Target, a helix-turn-helix domain protein from Desulfocurvibacter africanus: MSAPTTKHQVVEHEGKTLYVLVPVEEYRELERLRAGEEPTYPHEVVERLTEGKSLVRAWREYRGLTQEDMATRLGITIPAYQRMEQPGRNLRLGTLKRLAKALEVRVDHLILDDDEDEDAA

Starting minibinder: MSENELSGGARGILRMIYHQIRILYRNGYYSKRLVDKAKKYVEKKLSKEKNKKAIEILKKFIKLLDVMLKVVENPDPKYKEEVERLLEELKKML

The site includes the target's helical stretch from H43 to E51, nearby loops, and an acidic patch at D113 to D115. The 94-residue binder meets it with helices 1 and 2. All structures and outcomes here are computed, and none has been measured. Each mutant is made from and compared with the baseline, the best design so far.

## Mutant 1: R22E

Binder R22, on helix 1, forms salt bridges with target E38 and D113. What does reversing its charge do?

Prediction: The substitution is computed to be strongly unfavorable, and no reliable pose emerges. Glutamate is probably repelled by the two acidic residues.

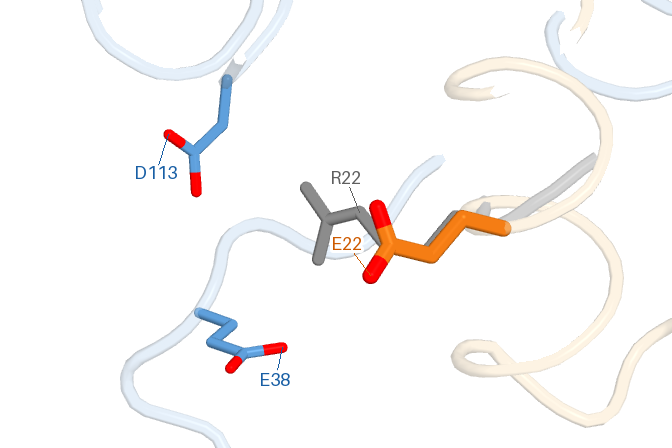
R22E beside target E38 and D113, with the old side chain gray, the new one orange and target residues blue. In every panel, a dashed line is a polar contact in that particular model; only those that persist from model to model count as bonds in the text.

## Mutant 2: L34R

Binder L34, on helix 2, rests against target H43 and E47. How does arginine fare here?

Prediction: It is inferior by the score. The binder's placement becomes uncertain; leucine's nonpolar packing may matter more than a possible charge pair with E47.

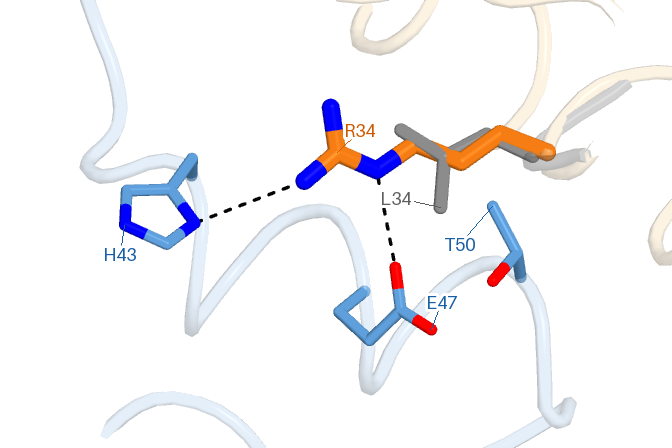
L34R beside target H43, E47 and T50.

## Mutant 3: M16I

Binder M16, on helix 1, lies against target P87. What happens with isoleucine, another hydrophobic residue?

Prediction: Predicted binding is greatly reduced, with no dependable pose. Isoleucine branches next to the backbone and may not fit where flexible methionine does.

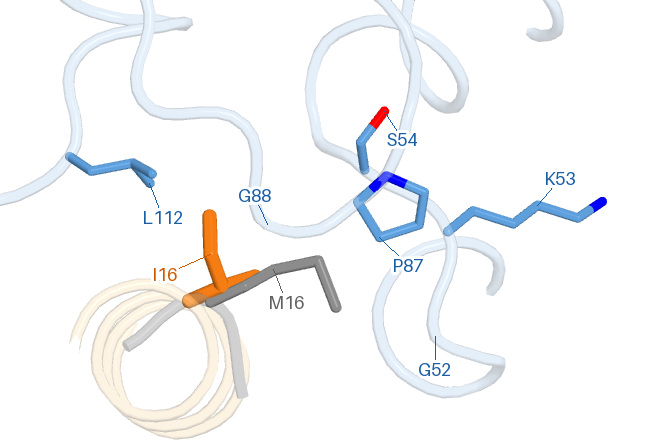
M16I near target G52, S54 and P87.

## Mutant 4: R22K+R26Q

Binder R22 pairs with target E38 and D113, while binder R26 only grazes E38. What follows when they become lysine and glutamine?

Prediction: The pair is computed to be unfavorable. K22 scarcely reaches D113, and Q26 makes no lasting contact. Weaker charge pairing is plausible, though neither substitution can be blamed alone.

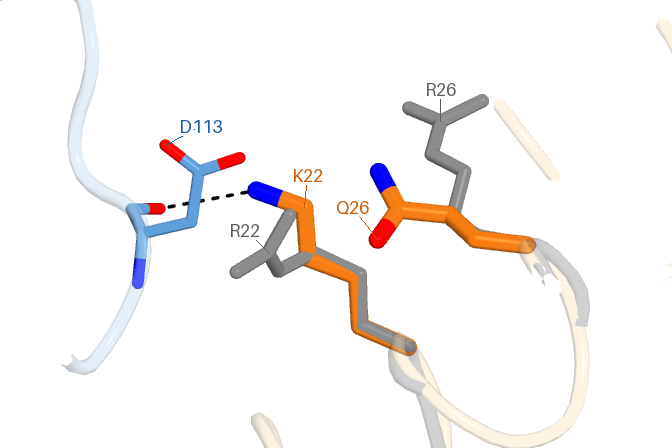
R22K+R26Q near target D113, with the old binder overlaid on the new pose.

## Mutant 5: Y18R

Binder Y18, on helix 1, has no consistent target partner. Does arginine change anything?

Prediction: Predicted binding is improved, and Y18R enters the baseline. R18 forms a salt bridge with target D114, so the gain likely comes from complementing the acidic patch. Binder H19 also gains a hydrogen bond to the target I111 backbone and binder K91 pairs with target D115, while binder R22 loses its bridge to D113.

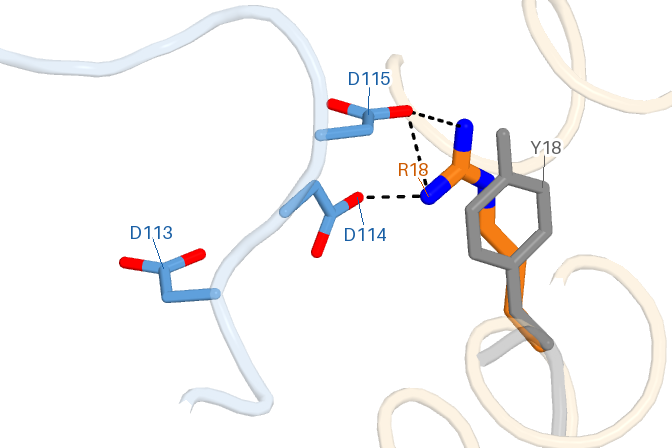
Y18R beside target D113, D114 and D115.

## Mutant 6: K37Q+A38M

On helix 2, binder K37 forms salt bridges with target E47 and E51, and both it and binder A38 touch target T50. How do glutamine and methionine compare?

Prediction: This mutant is superior by the score, and both substitutions carry forward. Q37 hydrogen-bonds to T50 and the E47 backbone, while M38 lies against T50. A closer fit around that threonine may outweigh the salt bridges lost at binder positions 37, 26 and 91. The credit belongs to the pair.

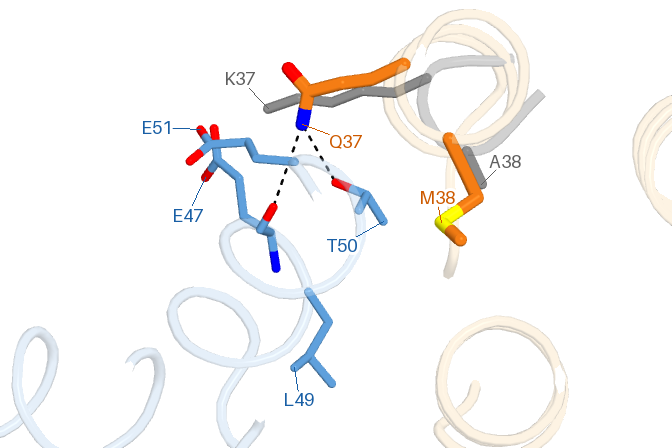
K37Q+A38M beside target E47, T50 and E51.

## Mutant 7: Q37Y

Binder Q37 hydrogen-bonds to target T50 and the E47 backbone. What does tyrosine do in its place?

Prediction: Predicted binding is sharply reduced. Y37 makes neither bond and only brushes T50, and binder R18 loses a salt bridge to target D113. The rigid ring probably cannot reproduce the amide's geometry.

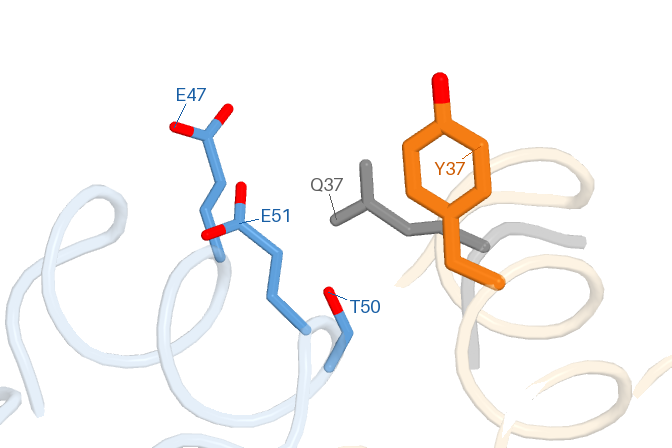
Q37Y beside target E47, T50 and E51.

## Mutant 8: Q20W

Binder Q20, on helix 1, touches target L49 and hydrogen-bonds to the target K53 backbone. What is the effect of tryptophan?

Prediction: It is far inferior by the score, and the complex cannot be modelled with confidence. The indole is likely too bulky so near the target's main chain.

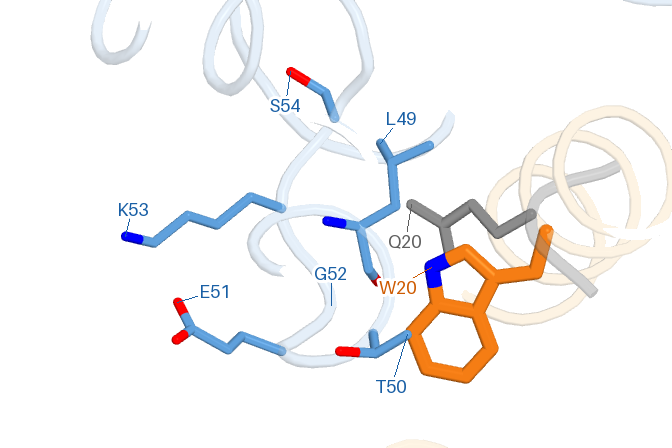
Q20W overlaid on the earlier pose, near target L49, G52 and K53.

## Mutant 9: Q37E+M38W

Binder Q37 and M38 both contact target T50, and Q37 also bonds to the target E47 backbone. What if they become glutamate and tryptophan?

Prediction: Together they are computed to be highly unfavorable, leaving no trustworthy pose. Glutamate cannot donate a hydrogen bond and may repel target E47 and E51, while tryptophan may crowd T50. Either could be responsible.

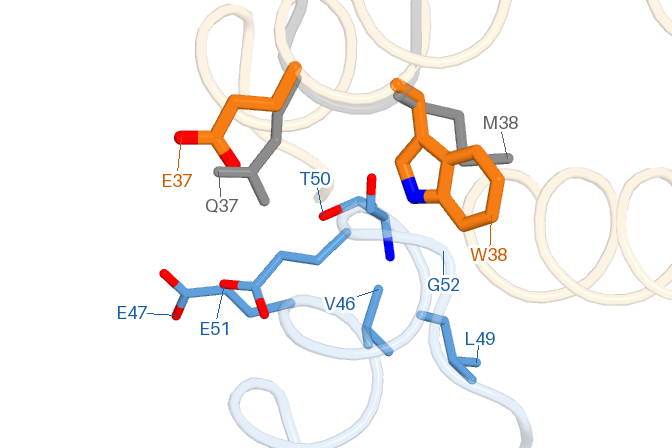
Q37E+M38W overlaid on the earlier pose, near target E47, T50 and E51.

## Mutant 10: L34S+Y41N

Along helix 2, binder L34 meets target H43 and E47, and binder Y41 covers target E51 and G52. How do two smaller, polar residues perform?

Prediction: The mutant is much inferior by the score. S34 and N41 make only glancing contacts. Binder R18 loses its bridge to target D114 and binder Q37 its backbone bond, although binder R26 regains target E38. Lost packing at one or both positions is the likely cause.

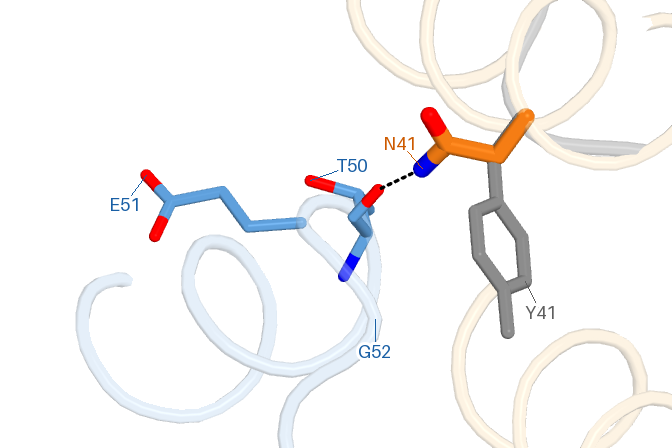
Y41N near target T50, E51 and G52, with the old binder overlaid on the new pose.

## Mutant 11: Q20N

Binder Q20 contacts target L49 and the K53 backbone. What comes of shortening its side chain by one carbon?

Prediction: The substitution is computed to be favorable and joins the baseline. N20 hydrogen-bonds to the backbones of both L49 and K53, suggesting that the shorter amide is better placed. Binder M16 trades target G88 for G52, while binder R18 and H19 lose bonds to target D113 and I111, respectively.

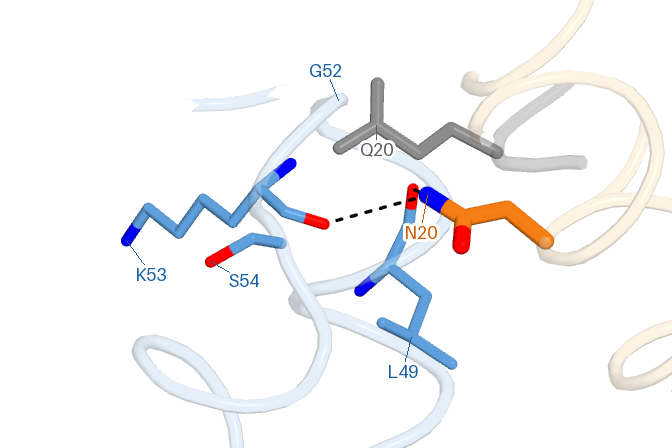
Q20N beside target L49, G52 and K53.

## Mutant 12: M16N+Y25F

Binder M16 sits against target G52, S54 and P87, while binder Y25 makes no persistent contact. What do asparagine and phenylalanine bring?

Prediction: Predicted binding is essentially unchanged, so the baseline stays. N16 keeps the P87 contact and hydrogen-bonds to the G52 backbone, perhaps offsetting lost packing. F25 also lacks a regular partner.

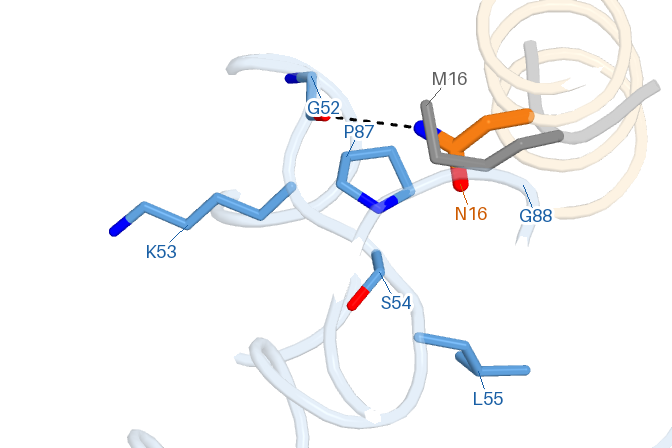
M16N near target G52, S54 and P87.

## Mutant 13: R22Y

In this baseline, binder R22 forms salt bridges with target E38 and D113. How does neutral tyrosine compare?

Prediction: The two are about level by the score, and arginine is kept. Y22 hydrogen-bonds to E38, suggesting that a neutral donor can stand in for positive charge here.

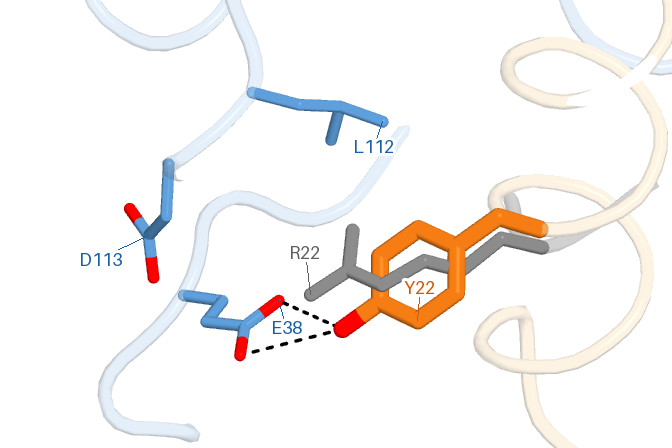
R22Y beside target E38, L112 and D113.

## Mutant 14: I23T

Binder I23, on helix 1, nestles among target Y41, L49 and L55. What results from threonine?

Prediction: Predicted binding is reduced. T23 still touches target Y41 and L49 but misses L55. The smaller, more polar side chain probably fills this hydrophobic patch less well.

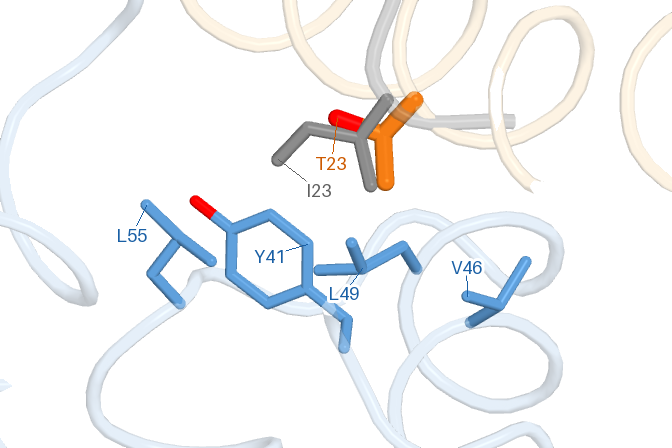
I23T among target Y41, L49 and L55.

## Mutant 15: Q37L+Y41M

Binder Q37 bonds to target E47 and T50, and binder Y41 lies over target E51 and G52. What happens with leucine and methionine?

Prediction: The combination is computed to be very unfavorable. The binder adopts a different pose, with both new residues against target H43 and V46. Losing the amide's bonds, the aromatic packing or both may let helix 2 shift.

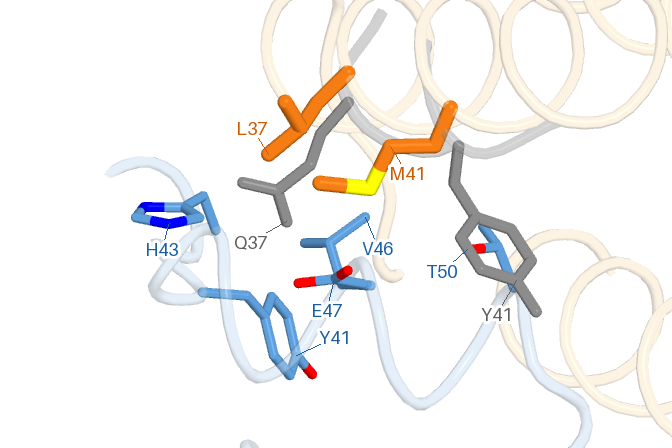
Q37L+Y41M near target H43, V46 and T50, with the old binder overlaid on the new pose.

## Mutant 16: M16Q

Binder M16 contacts target G52, S54 and P87. How does glutamine, polar and similar in length, fare?

Prediction: It is computed to be roughly neutral and is not kept. Q16 retains the S54 and P87 contacts and hydrogen-bonds to the target G52 and G88 backbones. Binder R18 and H19 gain bonds to target D113. The contacts do not explain why these additions bring no gain.

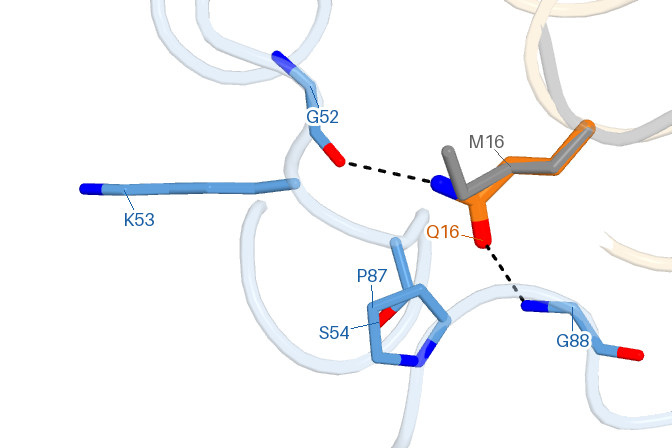
M16Q near target G52, S54, P87 and G88.

## The resulting design

The best design, far superior to the start by the score, carries Y18R+Q20N+K37Q+A38M: MSENELSGGARGILRMIRHNIRILYRNGYYSKRLVDQMKKYVEKKLSKEKNKKAIEILKKFIKLLDVMLKVVENPDPKYKEEVERLLEELKKML

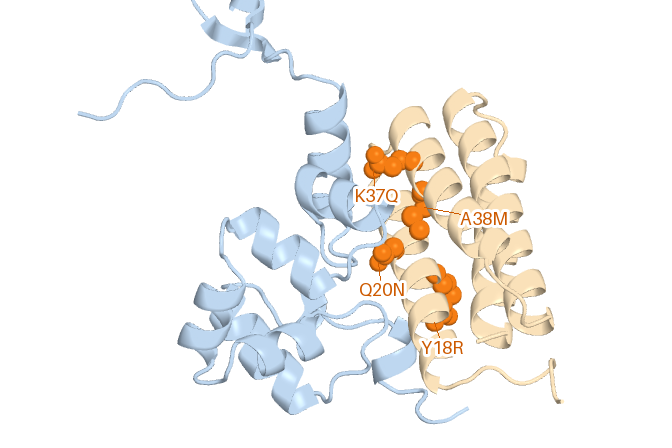
The final complex, with the target pale blue, the binder pale orange and the substituted side chains as orange spheres.

On binder helix 1, the predictions favor arginine at 18 beside target D114, a short amide at 20 for the target L49 and K53 backbones, and a hydrophobic residue at 23 large enough to reach target L55. Position 16 accepts methionine, glutamine or asparagine, and position 22 accepts arginine or tyrosine facing target E38. On helix 2, they favor glutamine at 37 together with methionine at 38 around target T50, flanked by binder L34 and Y41.

They disfavor isoleucine at 16, negative charge at 22, threonine at 23, arginine at 34, and bulky rings at 20 or 37. Paired substitutions that remove the amide at 37, shrink 34 and 41, or replace the arginines at 22 and 26 are also best avoided, though their individual effects remain unresolved.